Editing a helical minibinder against a dUTP diphosphatase

A surface of short strands and loops poses an awkward chemical problem. A binder must cover small apolar side chains, prolines and a tyrosine while accommodating the glutamates, histidine and backbone groups among them, which are costly to strip of water without a new partner. Here that surface belongs to the dUTP diphosphatase of Ectothiorhodospiraceae. Every structure and binding outcome below is predicted, and none is measured.

The target sequence: MQEPVTFTACRAGIQRPQRATGGSVGYDLRAAVSTVVEPGSWEAVPVGYRCTLPDGWAGLICPRSGLAVWHGLTVLNAPGVLDPDYTDELQVLLVNHGPYPVAVTENERIAQLVIVPCLTGGKTLQPARMGGFGSTGRA

The starting binder: MEEAKRLVSRWLLRNAKVLSEHPELKEEIERFFQEEFEKAERTGEFDWDEISRRADEIIERYLSR

On the binder's first helix, Lys5 meets target Pro99 and Pro101, Ser9 hydrogen-bonds to target Glu38, Leu12 and Leu13 cover strand residues, and Ser20 rests on target Thr105. On the second, Lys26 pairs with target Glu108, Glu30 hydrogen-bonds to target His71, and Gln34 and Phe37 lie against target Tyr100. This design is the initial baseline, and all edits refer to the binder.

The first variant combines p.Ser9Arg, p.Leu12Met and p.Glu38Leu, and computed binding goes down sharply. Ser9 had bonded to target Glu38 and Leu12 had covered target Ala103, while the binder's own Glu38 was peripheral. The variant cannot be placed reliably, so the cause stays open.

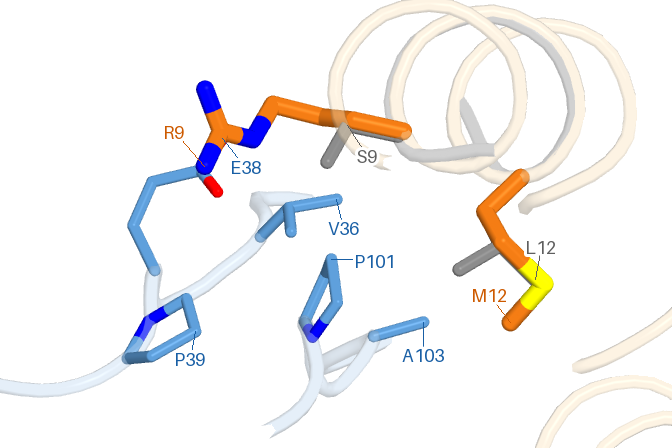
Edits p.Ser9Arg and p.Leu12Met are overlaid on the baseline pose, with old side chains gray, new ones orange, and target residues, including Glu38 and Ala103, blue. Each close-up shows one of several predicted models, with close polar atoms joined by dashes; the text goes by what most predictions agree on, which may be fewer bonds.

With p.Gln34Tyr, the design scores above the baseline. On the second helix, tyrosine keeps glutamine's packing against target Tyr100 and adds a hydrogen bond to target His71. A rigid ring tipped with a hydroxyl seems well suited to serving both neighbors. This becomes the baseline.

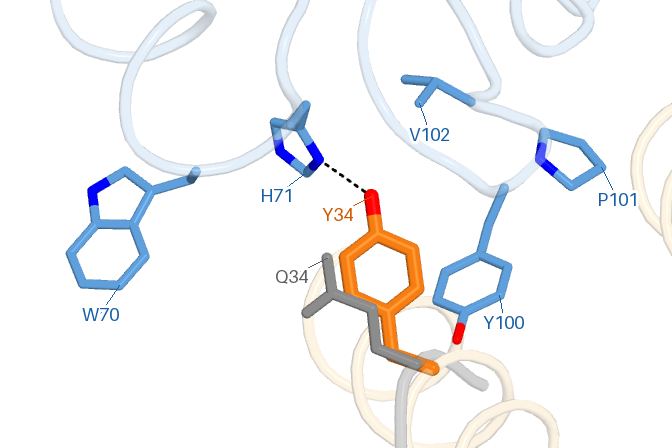
Edit p.Gln34Tyr is shown with target His71 and Tyr100.

One turn along, p.Phe37Trp brings a large predicted loss. Phenylalanine had lain against target Tyr100 and Pro101, and with tryptophan no dependable complex emerges. The larger indole may not fit against this loop.

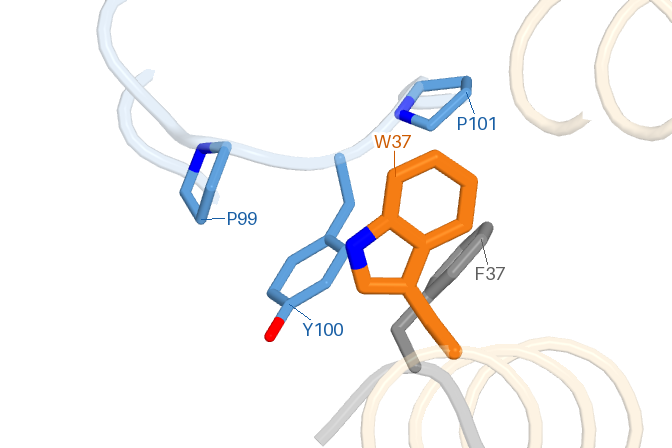
Edit p.Phe37Trp appears beside target Pro99, Tyr100 and Pro101.

On the first helix, p.Ala16Leu leaves computed binding about level. Alanine only grazes target Ser34 and Thr105, whereas leucine reaches target Ser34, Thr35 and Val36. Binder Leu13 loses its contact with Thr35, perhaps offsetting the added packing. The edit is not kept.

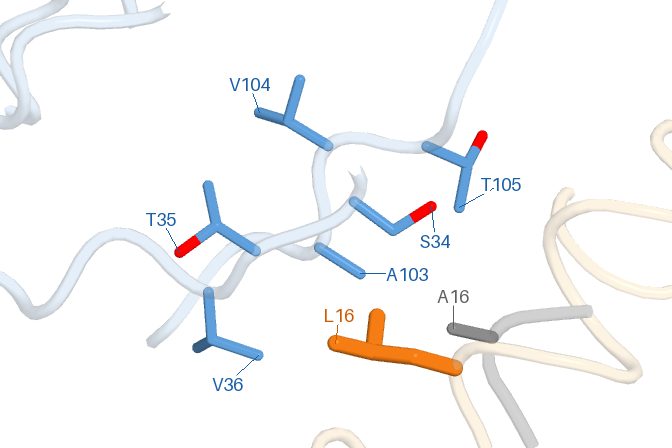
Edit p.Ala16Leu is drawn with target Ser34, Thr35 and Val36.

A variant carrying p.Met1Gln, p.Leu12Met and p.Leu13Ala scores far below the baseline. Met1 had no stable contact, but the leucines had covered target Ala103, Thr35 and Val36. Lost apolar cover is a plausible cause, though there is no trustworthy pose to check it against.

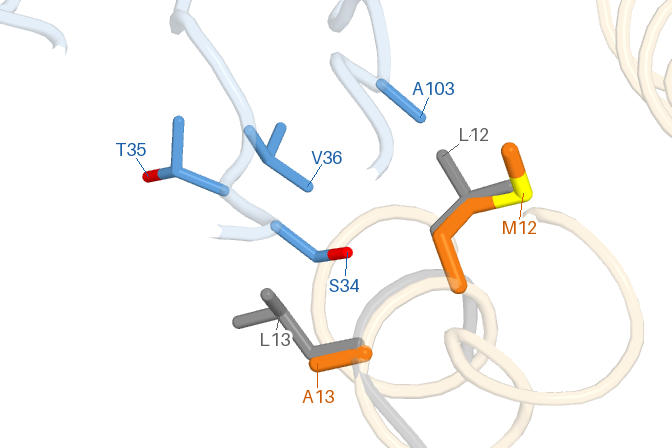
Edits p.Leu13Ala and p.Leu12Met are superimposed on the baseline pose near target Thr35, Val36 and Ala103.

Together, p.Ser9Tyr, p.Glu38Asp and p.Glu41Gln send computed binding far down, and the binder's placement becomes uncertain. Two baseline hydrogen bonds are at stake, from Ser9 to target Glu38 and from Glu41 to target Tyr100, and their effects cannot be separated.

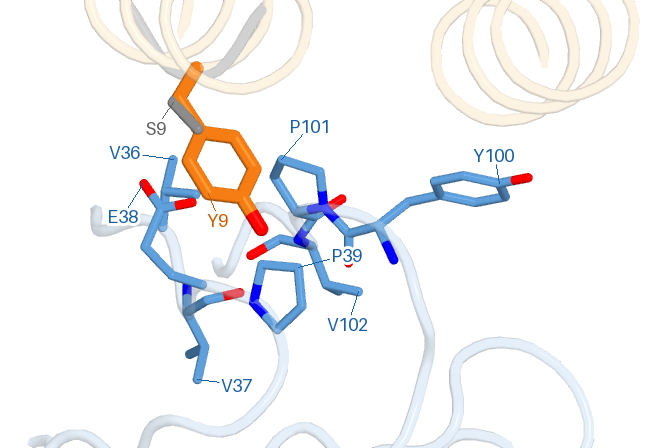
Edit p.Ser9Tyr is laid onto the baseline pose near target Glu38 and Pro101.

On its own, p.Ser9Ala gives a large predicted loss, with no reliable docking. Alanine removes just the hydroxyl that bonds to target Glu38, suggesting that this small donor helps anchor the first helix. Arginine and tyrosine can also donate hydrogen bonds, but probably reach too far to replace it.

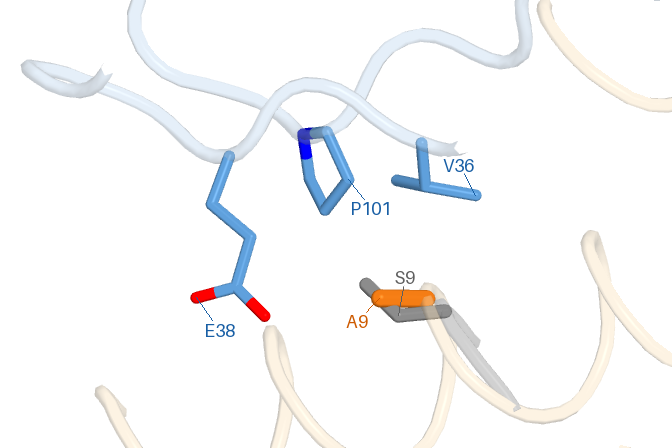
Edit p.Ser9Ala is seen with target Val36, Glu38 and Pro101.

When p.Ala16Leu is paired with p.Glu30His, computed binding goes up. Leu16 covers target Ser34 and Thr35. Glu30 only brushes the target in the current baseline, whereas histidine settles against target His71, Val102 and Ala103 and hydrogen-bonds to the Ala103 backbone. Binder Glu27 also gains a bond to His71, and binder Leu12 shifts from Ala103 to target Pro101. Since Leu16 alone changed little, histidine probably drives the gain, its ring offering both a flat face and polar nitrogens. Both edits carry forward.

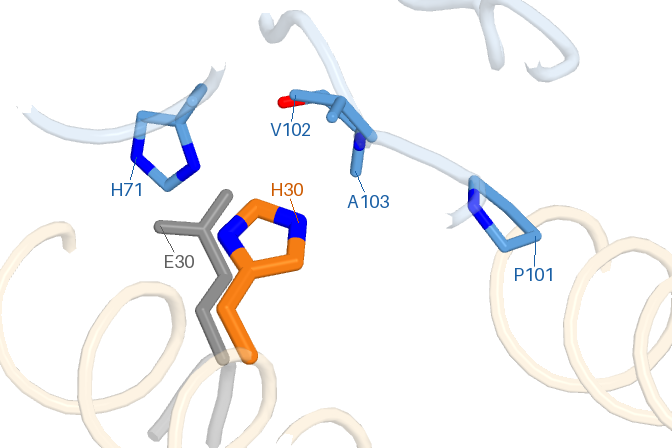
Edit p.Glu30His is shown against target His71, Val102 and Ala103.

The combination of p.Ser20Leu, p.His30Glu and p.Phe37Leu scores far below this new baseline. It removes the histidine and alters the residues touching target Thr105, Tyr100 and Pro101. Without a credible pose, the loss cannot be assigned to one edit.

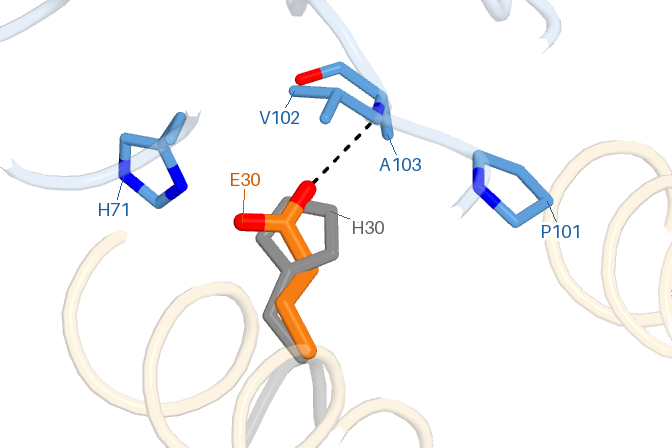
Edit p.His30Glu appears with target His71, Val102 and Ala103.

Computed binding also goes down steeply with p.Leu16Ala, p.His30Glu and p.Tyr34Glu. These undo the preceding gain and replace the ring spanning target His71 and Tyr100 with a carboxylate. No convincing complex results, plausibly because glutamates cannot supply the packing of the two rings.

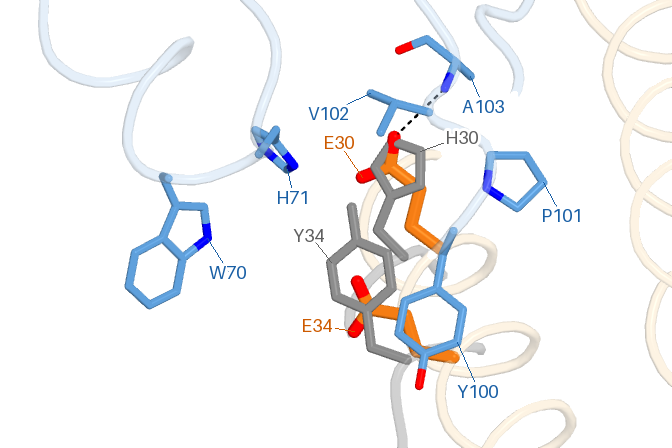
Edits p.His30Glu and p.Tyr34Glu are drawn near target His71, Tyr100 and Ala103.

For p.Ser9Ala, p.Leu19Val and p.Glu27Phe, the predicted loss is large. Ala9 still touches target Glu38 and Pro101 but cannot make serine's hydrogen bond. Val19 stays marginal, like the leucine before it, and Phe27 trades a bond to target His71 for packing on target Trp70. Given its effect alone, Ala9 could account for much of this.

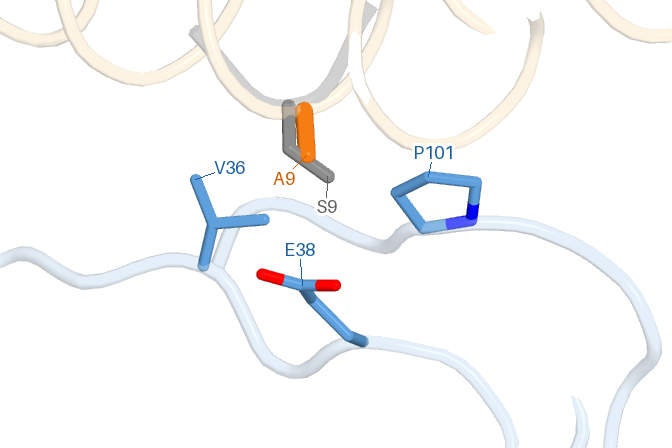
Edit p.Ser9Ala sits beside target Glu38 and Pro101.

With p.Lys5Met, p.Leu16Ile and p.Tyr34Arg, the design scores far below the baseline. Met5 lies on target Pro39 and Pro101 but lacks lysine's bond to the target Pro99 backbone. Ile16 exchanges target Thr35 for Thr105, and Arg34 keeps target Tyr100 but loses His71. That broken bridge is a reasonable suspect, though not an isolated one.

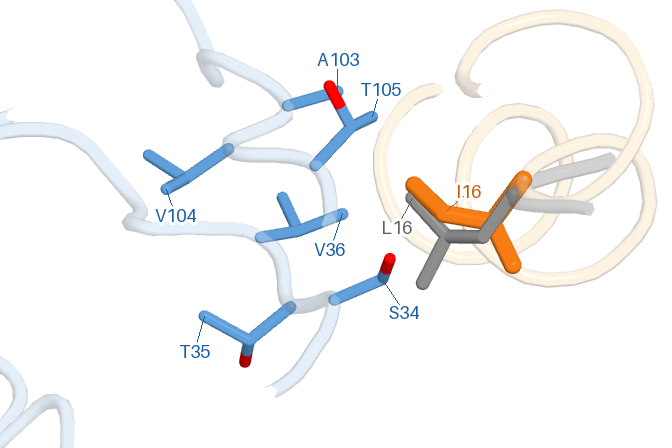
Edit p.Leu16Ile is shown with target Ser34, Thr35 and Thr105.

Pairing p.Lys26Met with p.Tyr34Val produces a large predicted loss and leaves the pose unresolved. Methionine cannot form lysine's salt bridge with target Glu108, and valine is probably too short to span target His71 and Tyr100. Either could matter.

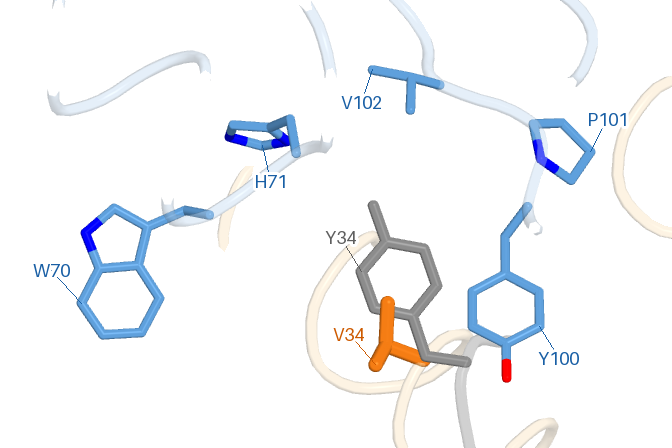
Edit p.Tyr34Val is pictured near target His71 and Tyr100.

The single edit p.His30Ser takes computed binding down. Serine makes no lasting contact where histidine had met target His71, Val102 and Ala103, and binder Glu27 and Tyr34 both lose their bonds to His71. The histidine ring therefore appears to support its neighbors' contacts too.

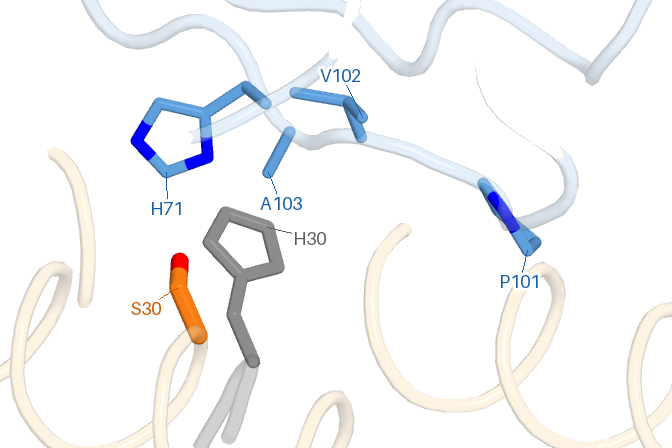
Edit p.His30Ser is seen with target His71, Val102 and Ala103.

A variant with p.Lys5Arg and p.His30Asn scores far below the baseline. Arg5 touches target Pro39 and Pro101 without bonding to Pro99. Asn30 keeps the bond to the target Ala103 backbone but loses the ring's packing, and binder Tyr34 no longer bonds to target His71. The backbone bond alone seems insufficient, although arginine may contribute to the loss.

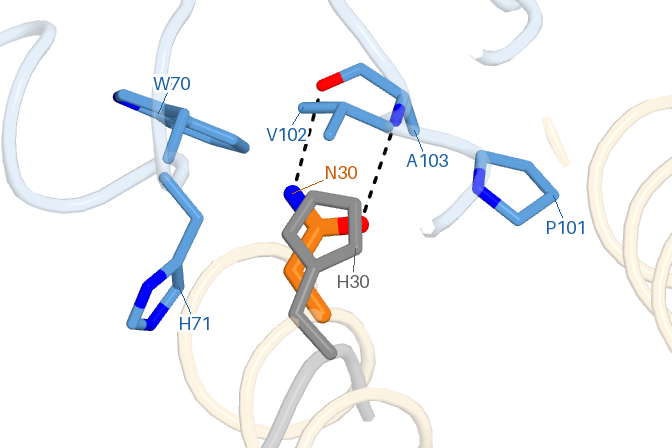
Edit p.His30Asn is drawn beside target His71 and Ala103.

Combining p.Ala4Pro, p.Lys5Arg and p.Phe37Leu yields a predicted gain. Position 4 has no stable target contact before or after. Arg5 keeps target Pro101 but gives up the Pro99 bond, and Leu37 keeps target Tyr100 while releasing Pro101. New hydrogen bonds join binder Lys26 to target Thr105 and binder Tyr34 to the Pro101 backbone. The edited residues' own contacts do not explain the gain, though a small resettling of the helices might. All three edits are kept.

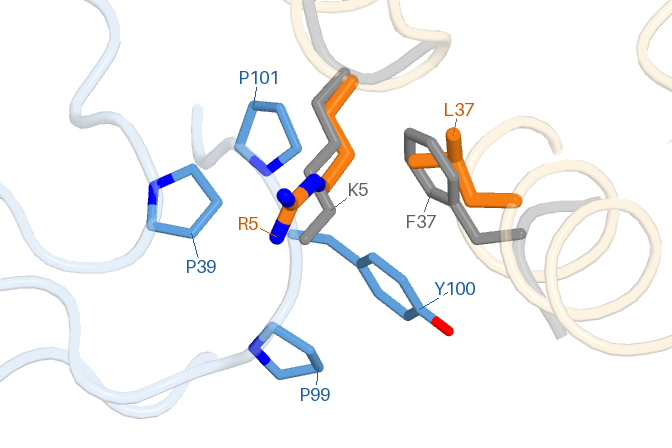
Edits p.Lys5Arg and p.Phe37Leu are shown with target Pro99, Tyr100 and Pro101.

That variant is the best overall, with computed binding far above the start. It carries p.Ala4Pro, p.Lys5Arg, p.Ala16Leu, p.Glu30His, p.Gln34Tyr and p.Phe37Leu.

Its sequence: MEEPRRLVSRWLLRNLKVLSEHPELKEEIHRFFYEELEKAERTGEFDWDEISRRADEIIERYLSR

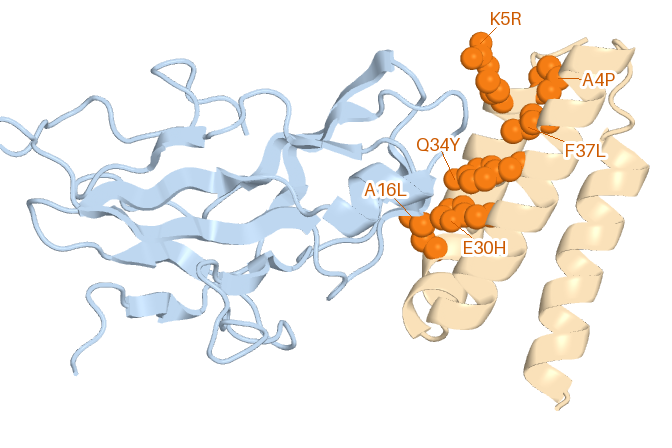
The final complex has the target pale blue, the binder pale orange, and side chains that differ from the start as orange spheres.

For this target, the predictions favor side chains that combine close packing with a well-placed hydrogen bond. The clearest cases are a small hydroxyl at binder position 9 for target Glu38, histidine at 30 for target His71, Val102 and Ala103, and tyrosine at 34 between target His71 and Tyr100. Less direct evidence supports keeping binder Leu12 and Leu13 as apolar cover and Lys26 opposite target Glu108. Position 16 accepts alanine or leucine, and position 37 accepts phenylalanine or, alongside the accompanying edits, leucine. The predictions disfavor tryptophan at 37, removing the hydroxyl at 9, and trading the rings at 30 and 34 for side chains that do only part of their work.